Client: The target is a rhodanese domain-containing protein, or possibly one domain of it: MCDTVAVRTIRELDALPDGTKIVILDKRDTPLFKRGGDWYSPTKTATQNMIAYVNARRWGVRVIERGTEQ

The starting design is a 75-residue minibinder: SELDDVIQEALQRVFDKYGKGIKSFGEFMSLFRKMFKKIAKELGLEYLLGEISFKAVEREWREPFRAFMKNRARS

The two are predicted to dock like this:
């Protein structure tokens, strides 16, 4: 349940189930969630896949809550 | 850093405005560079134009961009 190991790879991000919530380990702790196979910000309508991929590699992401697959 | 902040904002804005229409890595980097300059000017941080290495950004972002394009093609 609690996973403090940073996720870094595109493959790892793609493997996470829908409903997963992550925090990018940048200075702002940017939150994203997975819906329909894509990553989203709570405040934006556009997908955030490129942001997730770049920043996981650069800083890592922490999984806050693993989703229930749909 | 201010550099990291402007890079992240420029990346965010490019994908918010153009993400569905970007056809190539070259086009993406052109849009990112223009957006970076715009934001740096808006914030009074023009010195960042001398700090950023667009070459380094291109090297780092090539693989993530390929993954983004594959995802879009599958959807």
């Amino acid at each position: 349940m609690c996973d403090t190991v940073a996720v870094r790879t595109i493959r790892e991000l793609d493997a996470l189930p829908d409903g997963t919530k992550i925090v990018i380990l940048d200075k702002r702790d940017t939150p994203l969630f997975k819906r329909g196979g894509d990553w989203y910000s709570p405040t934006k309508t556009a997908t955030q896949n490129m942001i997730a991929y770049v920043n996981a590699r650069r800083w890592g992401v922490r999984v806050i809550e693993r989703g229930t697959e749909q | 850093s201010e550099l990291d902040d402007v890079i992240q904002e420029a990346l965010q804005r490019v994908f918010d405005k153009y993400g569905k229409g970007i056809k190539s890595f070259g086009e993406f980097m052109s849009l990112f560079r223009k957006m970076f300059k715009k934001i740096a000017k808006e914030l009074g941080l023009e010195y960042l134009l001398g700090e950023i290495s667009f070459k380094a950004v291109e090297r780092e972002w090539r693989e993530p961009f390929r993954a983004f394009m594959k995802n879009r093609a599958r959807s």

Where do they meet?

Consultant: Binder helices 1 and 4, with F28 from helix 2, gather around a helical patch formed by target M50, I51, Y53 and V54. Charged target residues, including K44, R57 and R58, border it. Every structure and outcome here is computed, and none reflects a measured affinity. Each mutant is compared with the template, the best design so far.

Client: What happens with W61K and P64L, both in helix 4?

Consultant: Predicted affinity falls sharply. In the template, binder W61 and P64 both rest against target M50 and V54, and the proline also meets target Y53. The mutant cannot be placed reliably, so its contacts are unknown. Trading an aromatic ring for a charge beside a hydrophobic patch is plausibly costly, but either substitution could contribute.

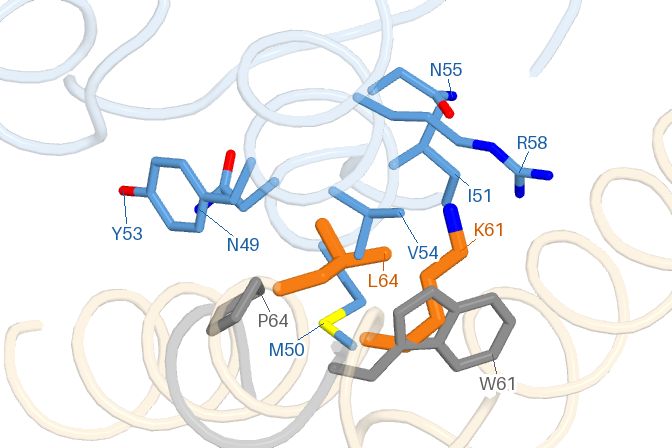
W61K and P64L are laid onto the earlier design's pose near target M50, Y53 and V54, with old side chains gray, new ones orange and target residues blue. Throughout, dashed lines are the polar contacts of just the one model drawn; the text follows the consensus of the predictions, so the two can differ.

Client: And Q8D in helix 1 with N71K in helix 4?

Consultant: The modelled interface improves, and this mutant becomes the template. Binder position 8 exchanges a hydrogen bond to target N55 for a salt bridge with target R58. Position 71 gives up its hydrogen bond to target Y53, instead pairing with target D14 and bonding to the backbone of target G37. These gains may outweigh the like charges nearby, target D26 and K34, though neither substitution can be credited alone.

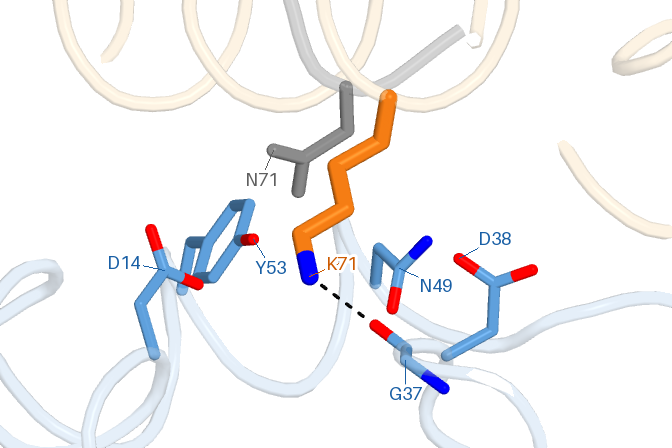
N71K is shown with target D14, G37 and Y53.

Client: What about L11F in helix 1 together with K71Q?

Consultant: There is a large fall in predicted affinity. Binder L11 normally sits against target I51 and V54, while K71 supplies the salt bridge to target D14. No dependable arrangement emerges for the mutant. Phenylalanine may crowd the patch, and glutamine lacks the charge for that bridge, but their effects cannot be separated.

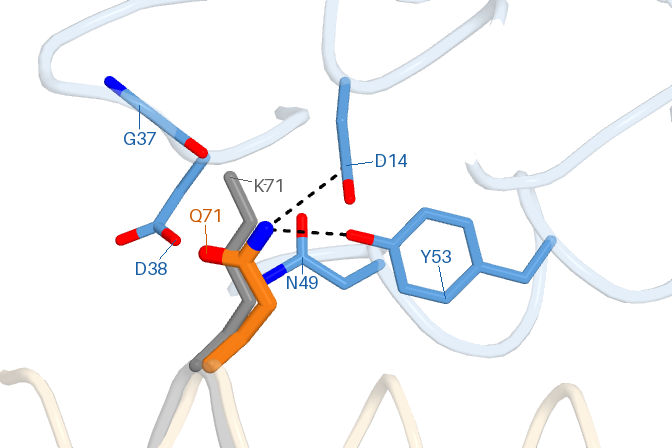
K71Q appears beside target D14, G37 and D38.

Client: How does I7R, in helix 1, fare?

Consultant: Predicted affinity is essentially unchanged, so the template stays. Binder I7 only grazes target R58. Arginine lies more fully against it but brings positive charges together, and the two effects may cancel.

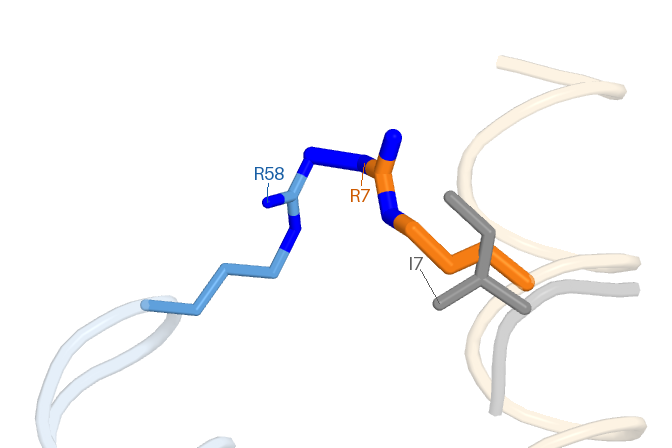
I7R is shown next to target R58.

Client: Suppose I7R comes with G21K, further along the same helix?

Consultant: Predicted affinity rises, and both substitutions enter the template. Binder R7 again lies along target R58, while binder D8 loses its salt bridge to that residue. Since I7R alone is neutral, G21K appears to make the difference, at least alongside R7. Neither glycine nor lysine at 21 keeps a contact with the target, so the contacts offer no explanation. Lysine's greater preference for helices is one possibility.

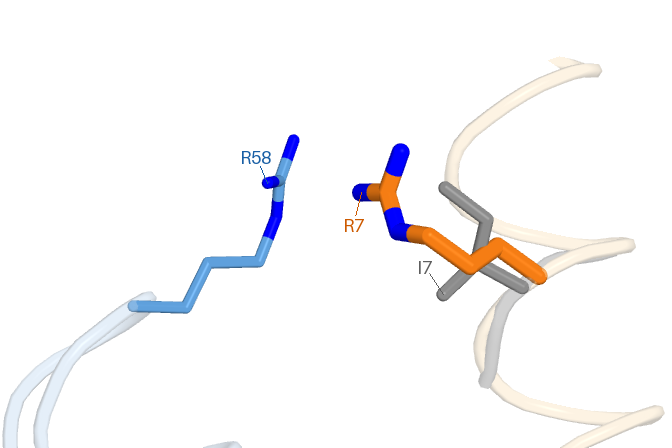
I7R is drawn with target R58 in the double mutant.

Client: What does S30R do in helix 2?

Consultant: The modelled interface holds steady, and the substitution is not kept. Neither serine nor arginine engages the target consistently from here, which fits the lack of effect.

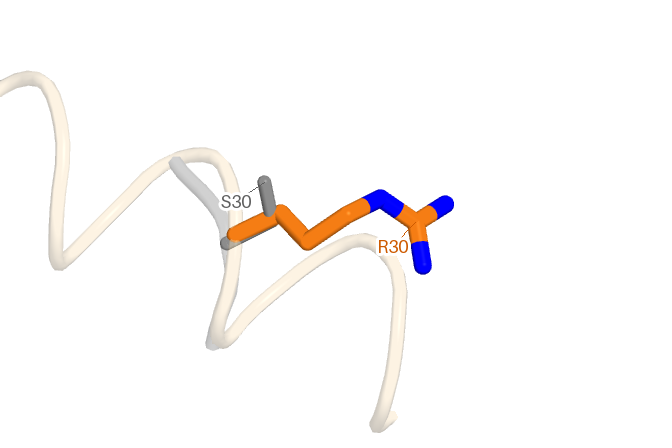
S30R is shown with no target residue close enough to draw.

Client: And P64L by itself?

Consultant: Predicted affinity falls. Binder P64 nestles among target I10, M50, Y53 and V54. Leucine reaches all of these plus target R57, while binder F68 gains contact with target Y53 and binder E63 loses target I10. Touching more residues need not mean fitting better: the compact proline ring may suit this space, or set the local backbone shape.

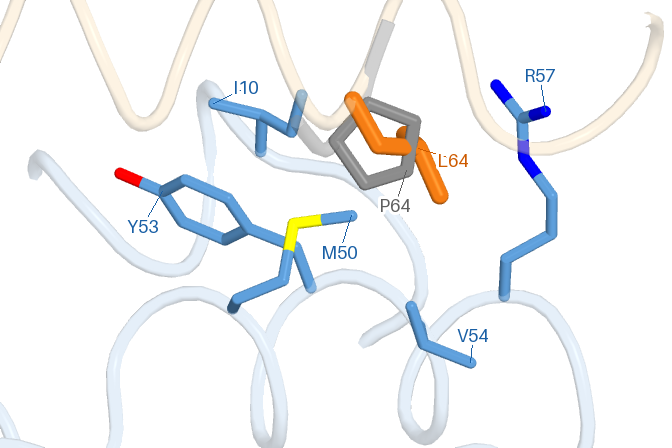
P64L is shown among target I10, M50, Y53, V54 and R57.

Client: What follows from R7T?

Consultant: The modelled interface deteriorates. Threonine hardly reaches target R58, which the arginine lies against. Binder D8 regains its salt bridge to target R58 but loses a hydrogen bond to target W59. A short, beta-branched side chain may both cover less surface and suit the helix less well.

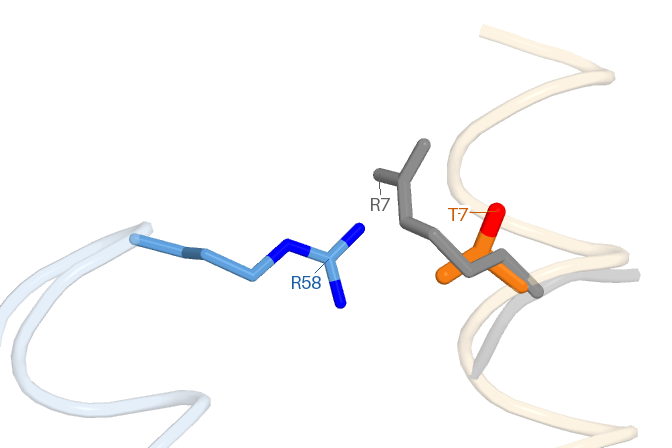
R7T appears alongside target R58.

Client: How about F68H in helix 4?

Consultant: It lowers predicted affinity. Both rings touch target M50, so the contact partner does not explain the difference. Histidine is smaller and more polar, and probably a poorer match for methionine's greasy side chain.

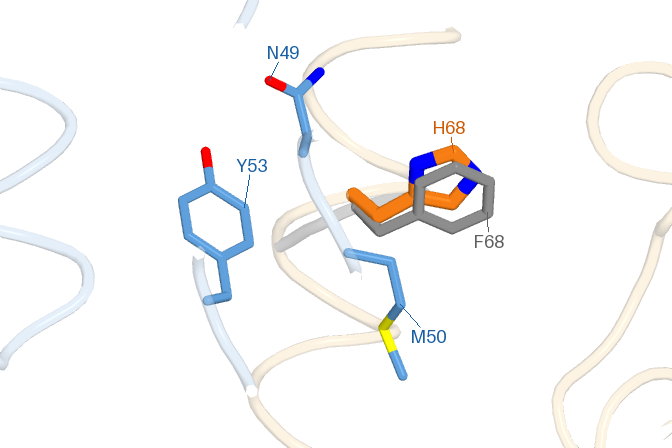
F68H is drawn with target N49, M50 and Y53.

Client: And next door, A67Y?

Consultant: Predicted affinity falls here too. Alanine already meets target I10 and Y53, and tyrosine adds no new partner despite its size. The likely reading is that this close approach between the proteins suits a small side chain.

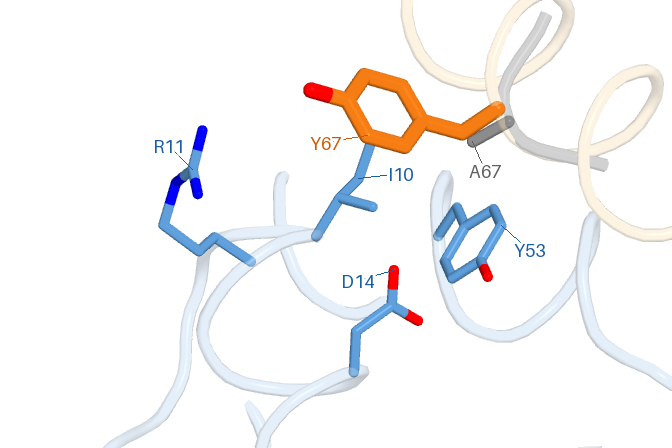
A67Y is shown near target I10, R11, D14 and Y53.

Client: What is the effect of F15M in helix 1?

Consultant: Predicted affinity rises substantially, making this the new template. In the preceding template, binder F15 contacts only target M50, whereas methionine lies against both target M50 and I51. Its flexible, unbranched chain may follow this hydrophobic surface more closely than a rigid ring can.

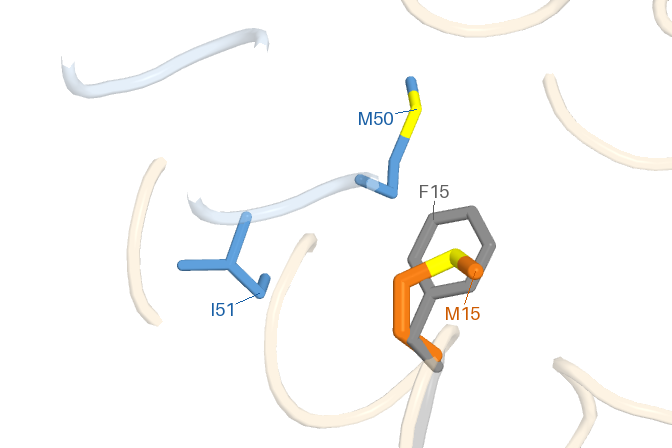
F15M is shown with target M50 and I51.

Client: What about E60Q in helix 4?

Consultant: Predicted affinity stays level, and E60 remains. The glutamate just brushes target R57 and R58, while the glutamine mutant makes a backbone hydrogen bond to target R57. That bond may simply offset the loss of a negative charge near the arginines.

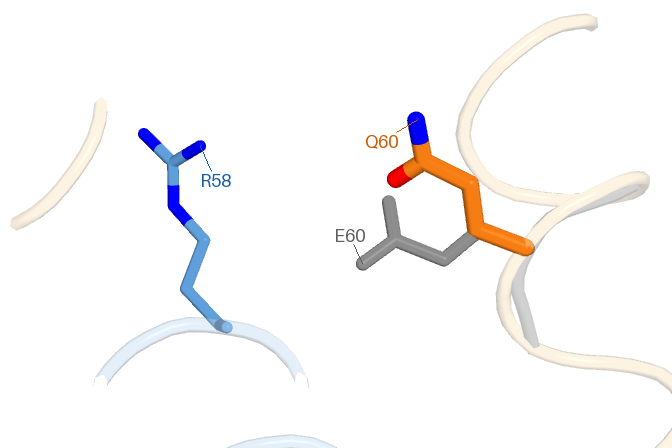
E60Q appears near target R58.

Client: How do D8H and M15L behave together?

Consultant: The modelled interface deteriorates. Binder position 8 swaps its hydrogen bond to target W59 for contact with target I51, and leucine at 15 retains target M50 and I51. Elsewhere, binder D5 gains a salt bridge to target R28 and binder W61 reaches target M50, but binder R7 and D16 lose their packing against target R58 and K44, respectively. Either the altered polar edge or leucine's branched shape could be responsible.

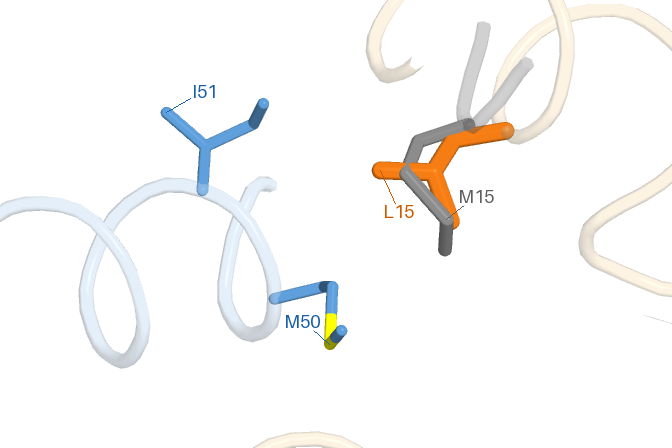
M15L is drawn beside target M50 and I51.

Client: And the charge reversal E63K, in helix 4?

Consultant: It makes no appreciable difference to predicted affinity and is not carried forward. Binder E63 leans on target I10, which lysine only skims. The starting design's salt bridge from E63 to target R57 is already absent in this template, which may explain the tolerance.

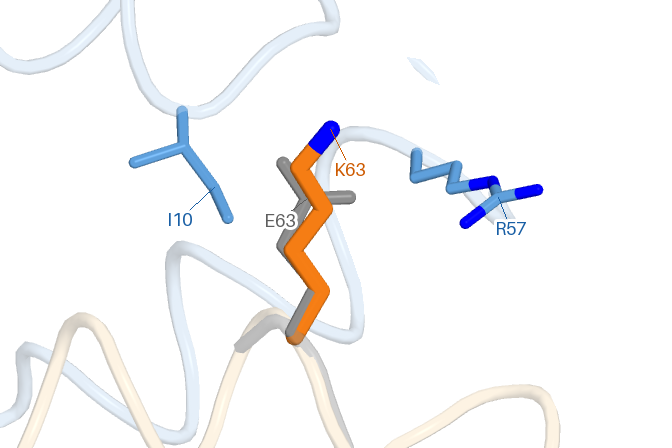
E63K is shown with target I10 and R57.

Client: What does F65I do in that helix?

Consultant: Predicted affinity falls. Isoleucine still touches target M50, as phenylalanine does, and binder L11 now reaches it too. No lost partner accounts for the result, but a broad aromatic face may cover the methionine better than a smaller, branched chain.

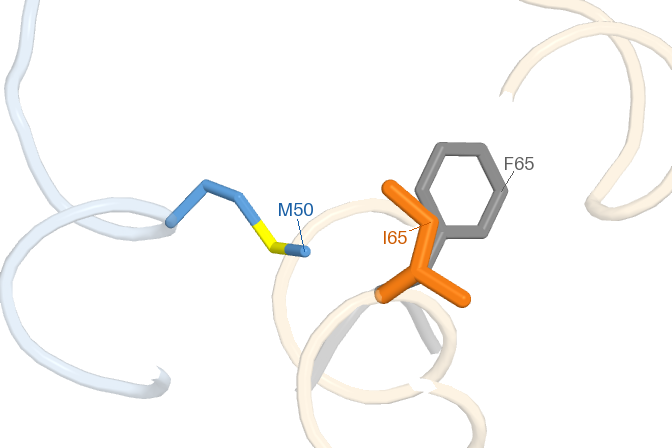
F65I appears next to target M50.

Client: How about R7L with K38R, the latter in helix 2?

Consultant: The modelled interface is about as good as before, so the template stands. Leucine makes only glancing contact with target R58, and position 38 has no lasting target contact with either side chain. Binder D8 trades its hydrogen bond with target W59 for a salt bridge to target R58, and binder Q12 loses target K44 and Q48. The same D8 switch accompanies R7T, so it is unlikely to explain that decline alone. Leucine's better fit to a helix may matter, although K38R clouds the comparison.

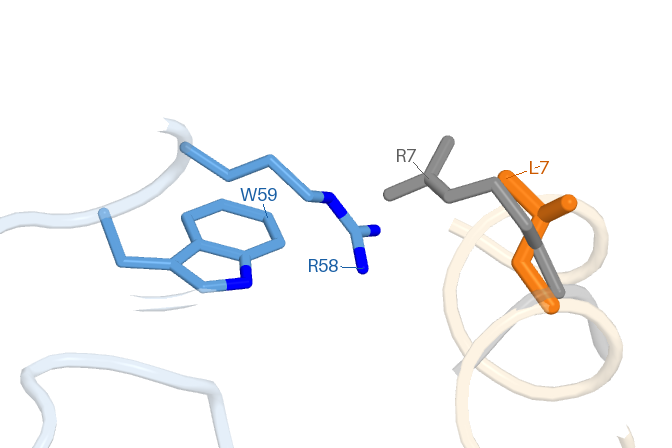
R7L is drawn with target R58 and W59.

Client: And F28Y in helix 2 combined with F68R?

Consultant: The modelled interface deteriorates severely. Both phenylalanines contact target M50, as do their replacements. Binder W61 also gains that contact, while binder K71 comes near the like charge of target K34. Placing a hydroxyl and a charge around the methionine probably spoils its hydrophobic surroundings. That agrees with F68H, though the cost of each substitution here is unknown.

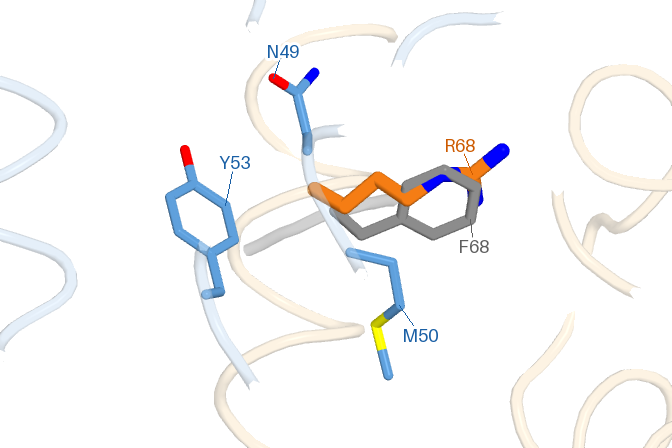
F68R is shown near target N49, M50 and Y53.

Client: Which design comes out best overall?

Consultant: The one carrying I7R, Q8D, F15M, G21K and N71K. Its interface is modelled with confidence, and its predicted affinity is far above that of the start: SELDDVRDEALQRVMDKYGKKIKSFGEFMSLFRKMFKKIAKELGLEYLLGEISFKAVEREWREPFRAFMKKRARS

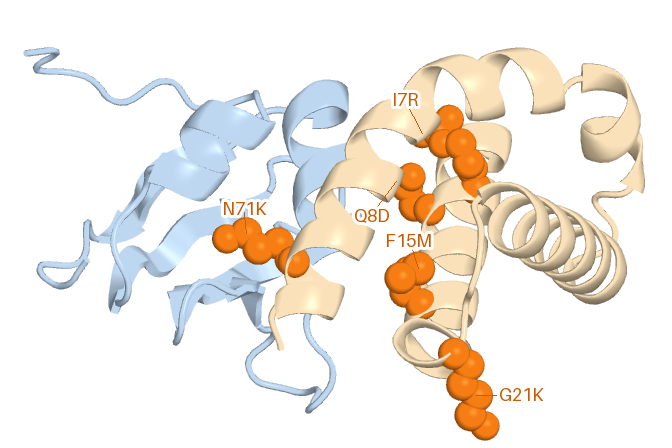
The whole final complex is shown with the target pale blue, the binder pale orange and the side chains that differ from the start as orange spheres.

Client: So what does this target want from a binder?

Consultant: The predictions favor a closely fitted hydrophobic cover over target M50, I51, Y53 and V54. On the binder, that means flexible methionine at 15, the clearest single gain, with phenylalanine at 65 and 68, compact proline at 64 and small alanine at 67. Binder L11, F28 and W61 complete the cover, though the evidence for each comes only from paired substitutions.

Around it, the best model has binder D4, D5 and D16 forming salt bridges with target R58, K27 and K44, respectively. Binder D8 and K71, favored as a pair, hydrogen-bond to target W59 and the backbone of target G37. Lysine is preferred to glycine at binder 21 alongside R7, while positions 30, 60 and 63 tolerate the substitutions tried.

The predictions argue against polar or charged groups around target M50, extra bulk at binder 64 or 67, isoleucine at 65 and threonine at 7.